Minibinder design against an Escherichia coli GGDEF domain-containing protein

The binder covers a helical face of an Escherichia coli GGDEF domain-containing protein, along with the adjoining loops. The face mixes nonpolar side chains with charged and polar ones, while the loops present histidines and a tryptophan.

Target sequence: MTGAYSRKSFDDSIKDIIGTGDSYLCFFDVDRFKFVNDNFGHLFGDEVLIYVVHYLKDKMNGFNFRIYRFGGDEFAIIYSGELCDLIRILKGLTDFEVGGLRCSCSFGVAAEKECTTAEALKLLADNRLYFSKIMVAHKSHGNNEWFFIDIERT

Starting binder: MSEEEKRLRKEIRARVLREPVEFFLEEGYEELKELLEKLKRMSAEEVSENAEELIEEFMEIIEKAEEEQ

All structures and changes in binding described here are computed predictions, not measurements. The 69-residue binder meets the target with its first and third helices, and every residue numbered above 100 is the target's. Each mutant is made from and compared with the baseline, the best design so far, and its swaps carry forward only where stated.

The first mutant has tyrosine in place of Ile12, which rests on Ala120, Leu123, Leu124 and Asn127, and methionine in place of Ile55, which lies against Phe131 and Ile134. The pair is computed to be unfavorable. No reliable placement emerges, perhaps because the ring is too large for the space around position 12.

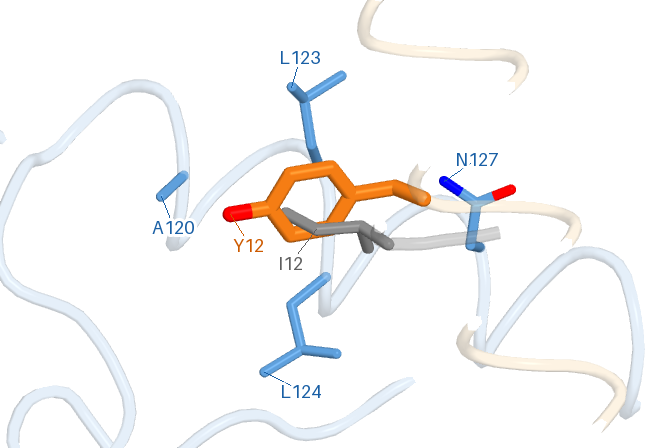
Tyrosine in place of Ile12 near Leu123 and Leu124, with the old side chain gray, the new one orange and target residues blue. Only one of the repeated predictions is pictured each time, with dashes for its possible hydrogen bonds; the description keeps to bonds found in a majority of the models.

Methionine in place of Arg13 comes with tryptophan in place of Val16. The arginine hydrogen-bonds to Asn127 and touches Tyr130, while the valine meets Asn127, Arg128 and Phe131. These swaps are expected to hurt, and they leave the binder's position uncertain. Tryptophan may crowd a site that suits valine.

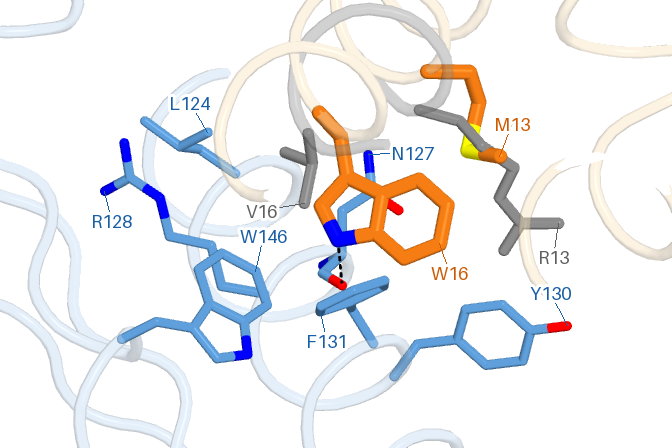
Tryptophan in place of Val16 and methionine in place of Arg13, near Asn127, Tyr130 and Phe131.

Alanine in place of Phe23 removes a ring lying on Trp146 and Ile149, and leucine in place of Ile55 reshapes the contact with Phe131 and Ile134. Predicted binding hardly changes. Ala23 makes no lasting contact and Leu55 adds Met135, so either the ring is dispensable or leucine compensates.

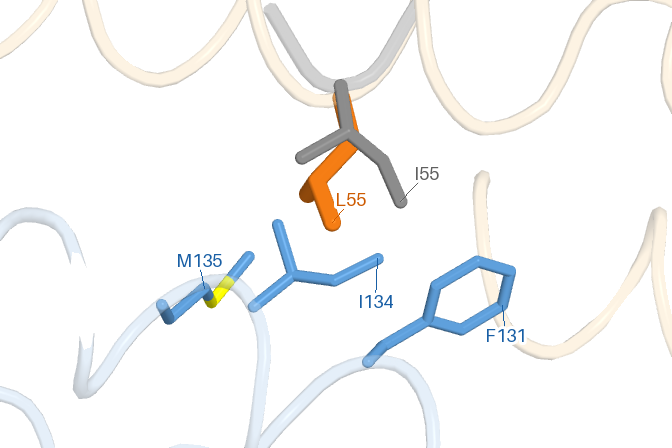
Leucine in place of Ile55, with Phe131, Ile134 and Met135.

Leucine in place of Ile12, on the Leu123 and Leu124 patch, accompanies tyrosine in place of Glu63, which grazes His138 and Ser140. The computed effect is unfavorable, with no dependable bound structure. Leucine matches isoleucine in size, so branching may matter, although the tyrosine could be responsible.

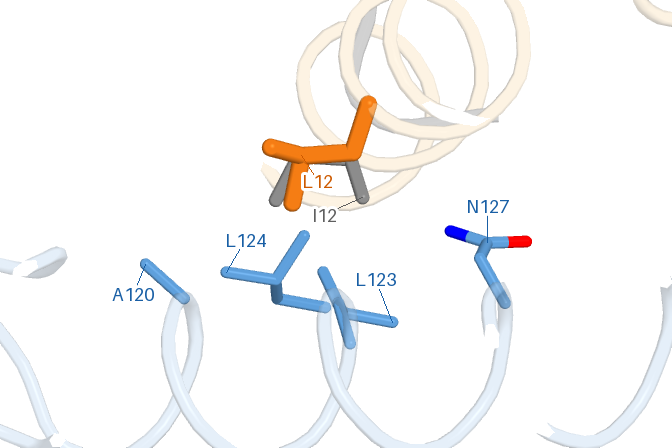
Leucine in place of Ile12, with Ala120, Leu123, Leu124 and Asn127.

Another mutant puts methionine in place of Phe23, beside Trp146 and Ile149, and histidine in place of Phe58, which touches Met135. It is expected to hurt and cannot be placed with confidence. Since position 23 has tolerated alanine, a polar histidine against Met135 is the likelier cause.

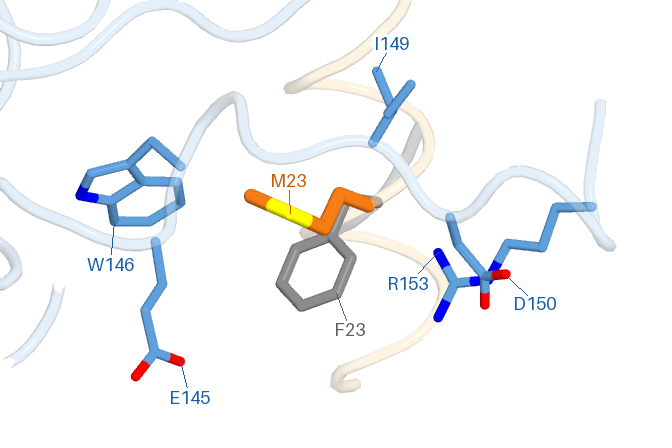
Methionine in place of Phe23, near Trp146 and Ile149.

Glutamate in place of Arg15 reverses the charge of a residue that pairs with Glu114, touches Leu124 and sits near Arg128. With it comes methionine in place of Phe58, against Met135. The result is computed to be neutral. Met58 keeps that contact while Glu15 disengages, suggesting that the salt bridge contributes little overall.

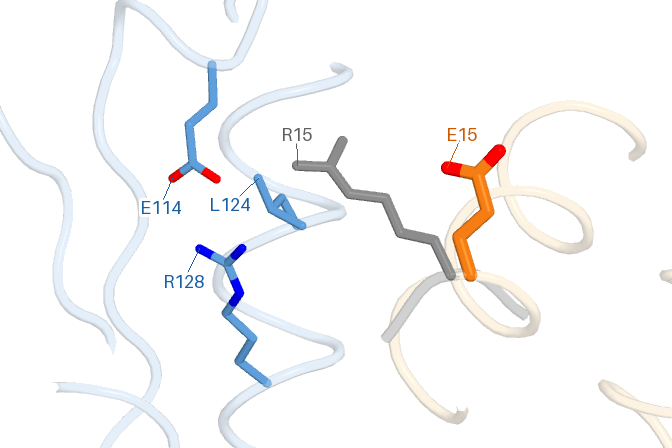
Glutamate in place of Arg15, with Glu114, Leu124 and Arg128.

Leucine in place of Glu19, which forms a salt bridge with Arg128 beside Asp150, is paired with tyrosine in place of Phe24, which touches His141. This is computed to be strongly unfavorable, and no trustworthy complex results. Depriving Arg128 of a polar partner is a plausible reason.

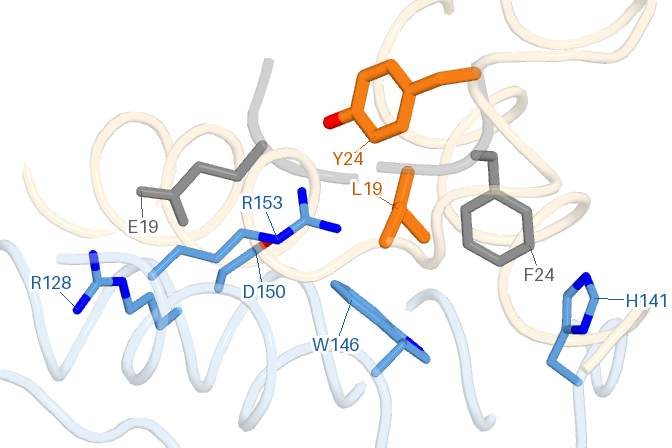
Leucine in place of Glu19 and tyrosine in place of Phe24, overlaid on the baseline pose near Arg128 and His141.

Tyrosine in place of both Phe23 and Phe24 adds hydroxyls to the rings facing Trp146, Ile149 and His141. Little change is expected. Tyr23 now touches Ile149 and Arg153, and Tyr24 stays on His141. Its tolerance here points to Leu19 as the previous mutant's problem.

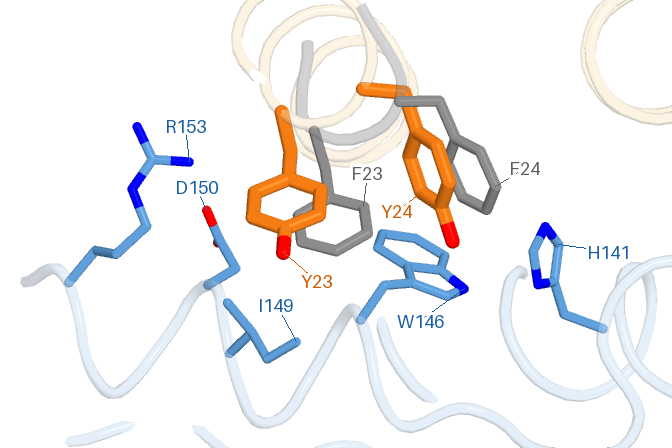
Tyrosine in place of Phe23 and Phe24, with His141, Ile149 and Arg153.

Isoleucine in place of Val16 enlarges the side chain against Asn127, Arg128 and Phe131, while methionine in place of Glu26 removes a salt bridge to Arg153. Together they are expected to hurt badly. The new contacts are uncertain, and crowding, the lost charge pair or both could be responsible.

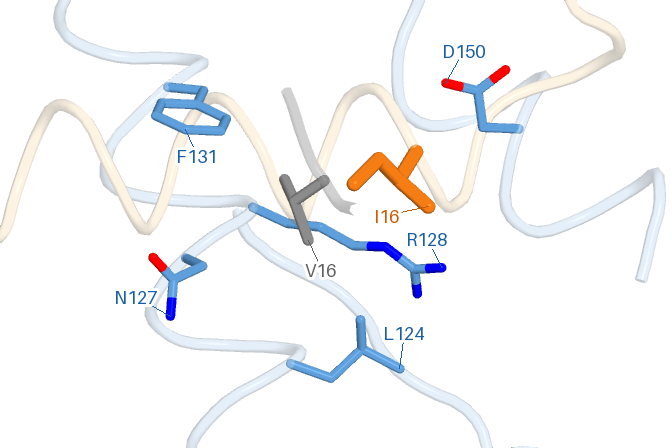
Isoleucine in place of Val16, overlaid on the baseline pose near Asn127, Arg128 and Phe131.

Valine in place of Phe23, by Trp146 and Ile149, joins tyrosine in place of Phe24, by His141. The prediction stays about level with the baseline. Val23 meets Ile149 and Arg153, and Tyr24 shifts to Trp146, so this region seems to allow several arrangements.

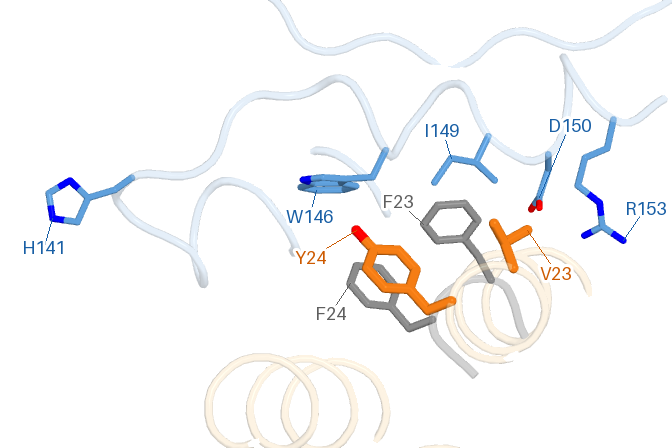
Valine in place of Phe23 and tyrosine in place of Phe24, with Trp146, Ile149 and Arg153.

Tyrosine in place of Arg13 and glutamine in place of Val16 alter the residues covering Asn127, Arg128, Tyr130 and Phe131. The combination is computed to be unfavorable and yields no convincing fit. Glutamine may be too long for the valine site, though losing the arginine could also matter.

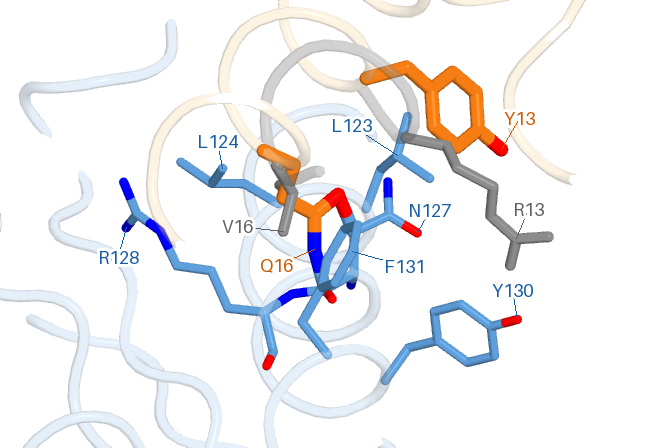
Tyrosine in place of Arg13 and glutamine in place of Val16, near Asn127, Tyr130 and Phe131.

Next come valine in place of Ile12, over Leu123 and Leu124, and isoleucine in place of Phe24, against His141. They are expected to hurt, and the binding geometry is unresolved. Either smaller side chain might leave a gap.

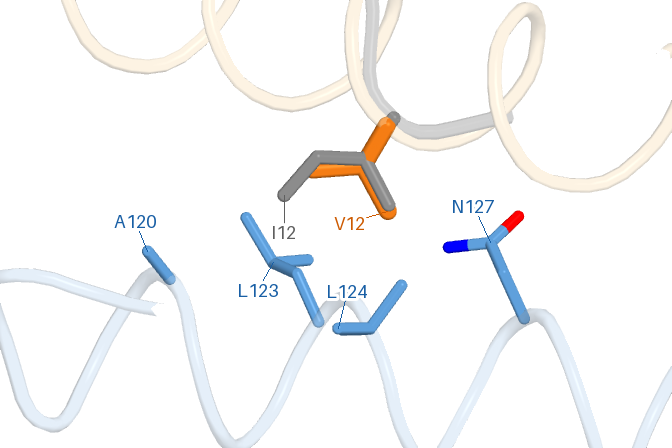
Valine in place of Ile12, with Ala120, Leu123, Leu124 and Asn127.

Methionine in place of Ile12 changes the same leucine patch contact, and histidine in place of Arg13 replaces the hydrogen-bond partner of Asn127. The computed result is unfavorable, again without a reliable placement. Position 12 appears selective for isoleucine's shape, although none of these mutants changes it alone.

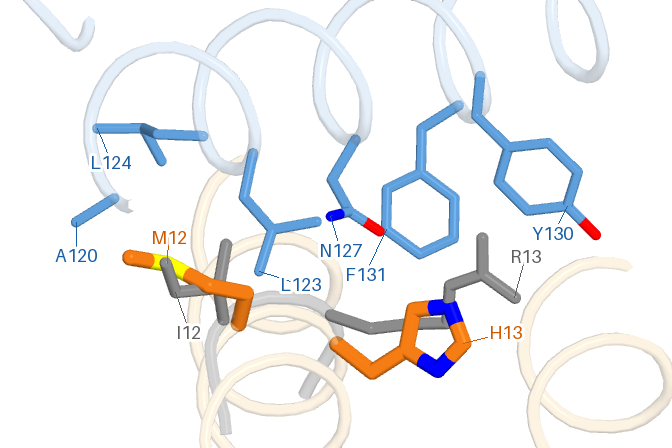
Methionine in place of Ile12 and histidine in place of Arg13, near Leu123, Asn127 and Tyr130.

Valine in place of Pro20, which has no consistent target contact, comes with leucine in place of Met59, which lies on Met135 and His138. This mutant is computed to be strongly favorable and becomes the baseline. Val20 reaches Phe131 and Trp146, Leu59 keeps His138, and Arg13 loses its bond to Asn127. Replacing proline may steady the first helix while adding nonpolar contact, but the two swaps cannot be credited separately.

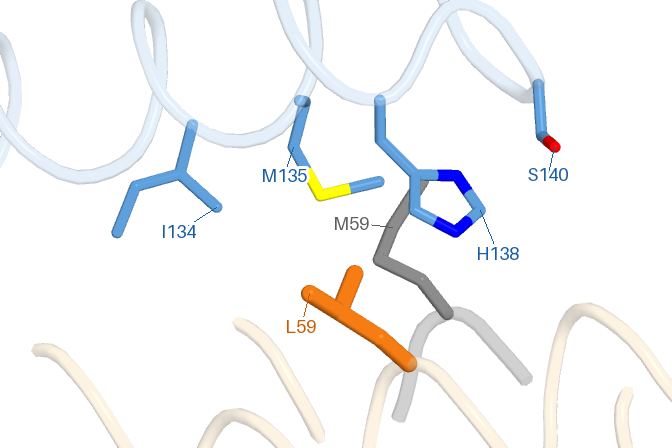
Leucine in place of Met59, with Ile134, Met135 and His138.

Methionine in place of Leu8, which touches Glu119, Ala120 and Leu123, is combined with tryptophan in place of Val20, on Phe131 and Trp146. The pair is expected to hurt greatly. Yet Met8 keeps the same neighbors, and Trp20 adds Ser132, Met135, Ile149 and a hydrogen bond to Asp150. The contacts do not explain the loss.

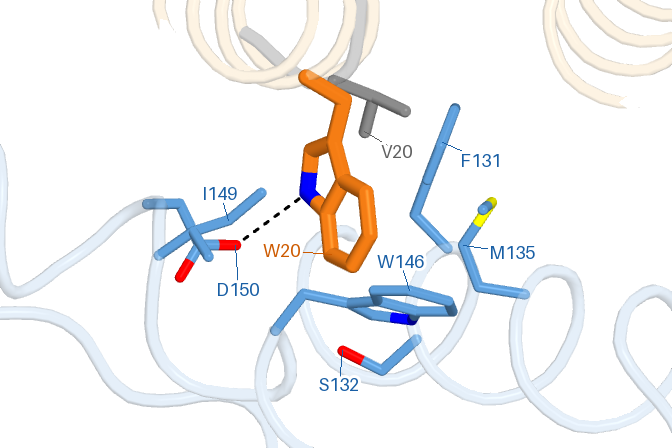
Tryptophan in place of Val20, with Phe131, Met135, Trp146 and Asp150.

On the third helix, leucine goes in place of Ile62, which lacks a steady partner, and aspartate in place of Glu63, which only brushes His138. These swaps are expected to help, and both carry forward. Leu62 lightly meets Met135 and His141, while Asp63 hydrogen-bonds to His138 and Ser140. The shorter acid may suit this loop better, though leucine could contribute.

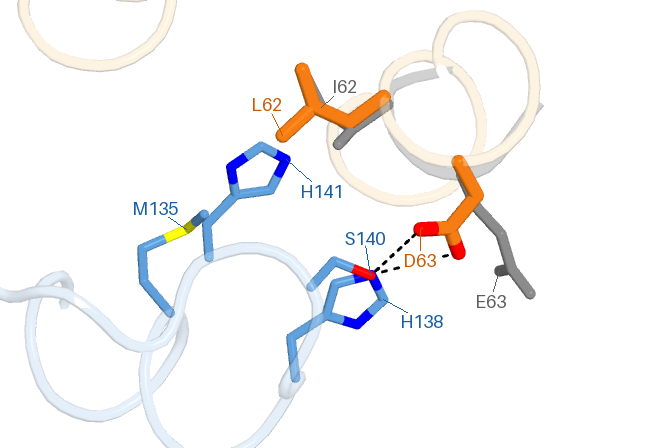
Leucine in place of Ile62 and aspartate in place of Glu63, with Met135, His138, Ser140 and His141.

Glutamate in place of Leu17, on Phe131, accompanies glutamine in place of Glu19, the salt-bridge partner of Arg128. The computed effect is about neutral, so the baseline stands. Glu17 still touches Phe131 and Gln19 hydrogen-bonds to Arg128, suggesting that an uncharged polar partner can suffice there.

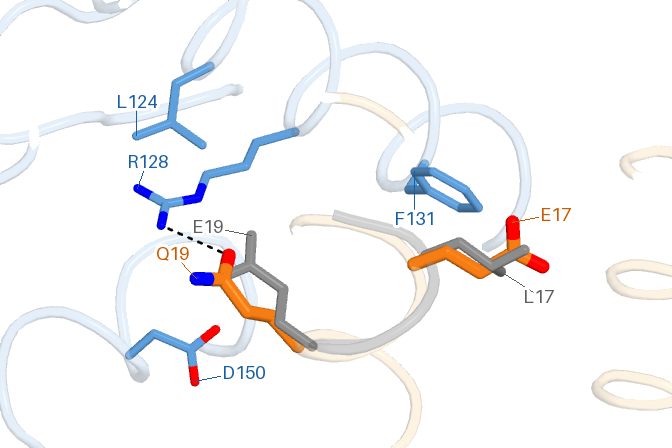
Glutamate in place of Leu17 and glutamine in place of Glu19, with Arg128 and Phe131.

Tryptophan in place of Arg15, among Glu114, Leu124 and Arg128, is paired with aspartate in place of Glu66, which hydrogen-bonds to His141. The mutant is computed to be favorable and becomes the baseline. Trp15 rests on Leu124, Asp66 just skims Ser140 and His141, and binder residues 19, 20 and 23 gain contact with Phe148. That packing, plus relief of repulsion from Arg128, may outweigh the lost salt bridge and hydrogen bond.

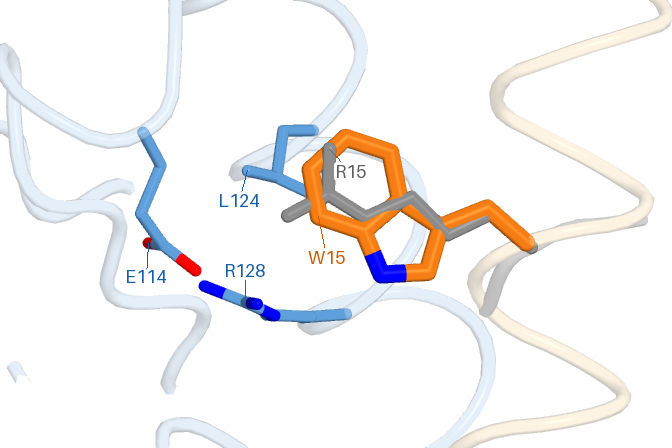
Tryptophan in place of Arg15, with Glu114, Leu124 and Arg128.

Leucine in place of Glu19, which now contacts Arg128 and Phe148, comes with valine in place of Leu59, on Ile134 and His138. This is expected to hurt severely, and no credible arrangement emerges. As with the earlier Leu19 mutant, Arg128 may need a polar partner, although valine could also be too short.

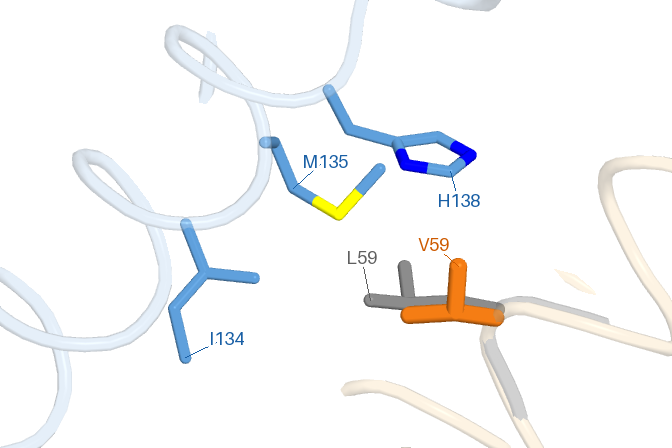
Valine in place of Leu59, overlaid on the baseline pose near Ile134, Met135 and His138.

The best design overall carries Trp15, Val20, Leu59, Leu62, Asp63 and Asp66. It is computed to be far more favorable than the start, with a confidently modelled interface.

Final binder: MSEEEKRLRKEIRAWVLREVVEFFLEEGYEELKELLEKLKRMSAEEVSENAEELIEEFLEILDKADEEQ

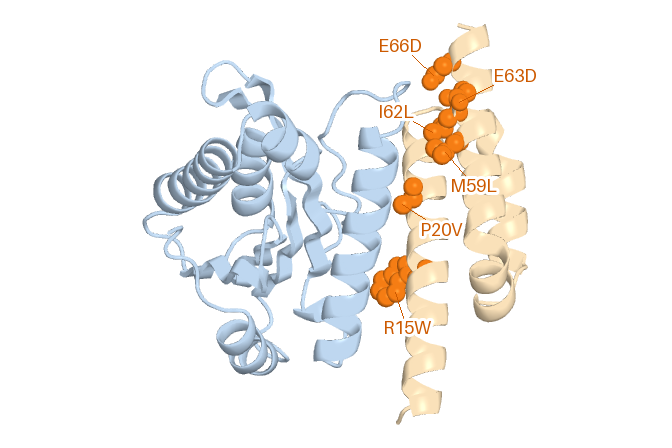
The final complex, with the target pale blue, the binder pale orange and side chains that differ from the start as orange spheres.

The predictions favor a first helix that lays nonpolar side chains along the target's Leu123, Leu124 and Phe131. Isoleucine at 12 and compact valines at 16 and 20 appear central, flanked by leucine at 8 and tryptophan at 15. Position 19 does best with a polar partner for Arg128, either glutamate or glutamine. The phenylalanines at 23 and 24 cover Trp146 and Phe148, though position 23 tolerates varied side chains in the starting design.

On the third helix, the predictions favor nonpolar residues at 55, 58, 59 and 62 along the stretch from Phe131 to His141, with a short acid at 63 to hydrogen-bond with His138. They disfavor reshaping Ile12, enlarging Val16, leucine at 19, proline or tryptophan at 20, and probably histidine at 58. Because every mutant pairs two swaps, each of these single-position preferences remains an inference.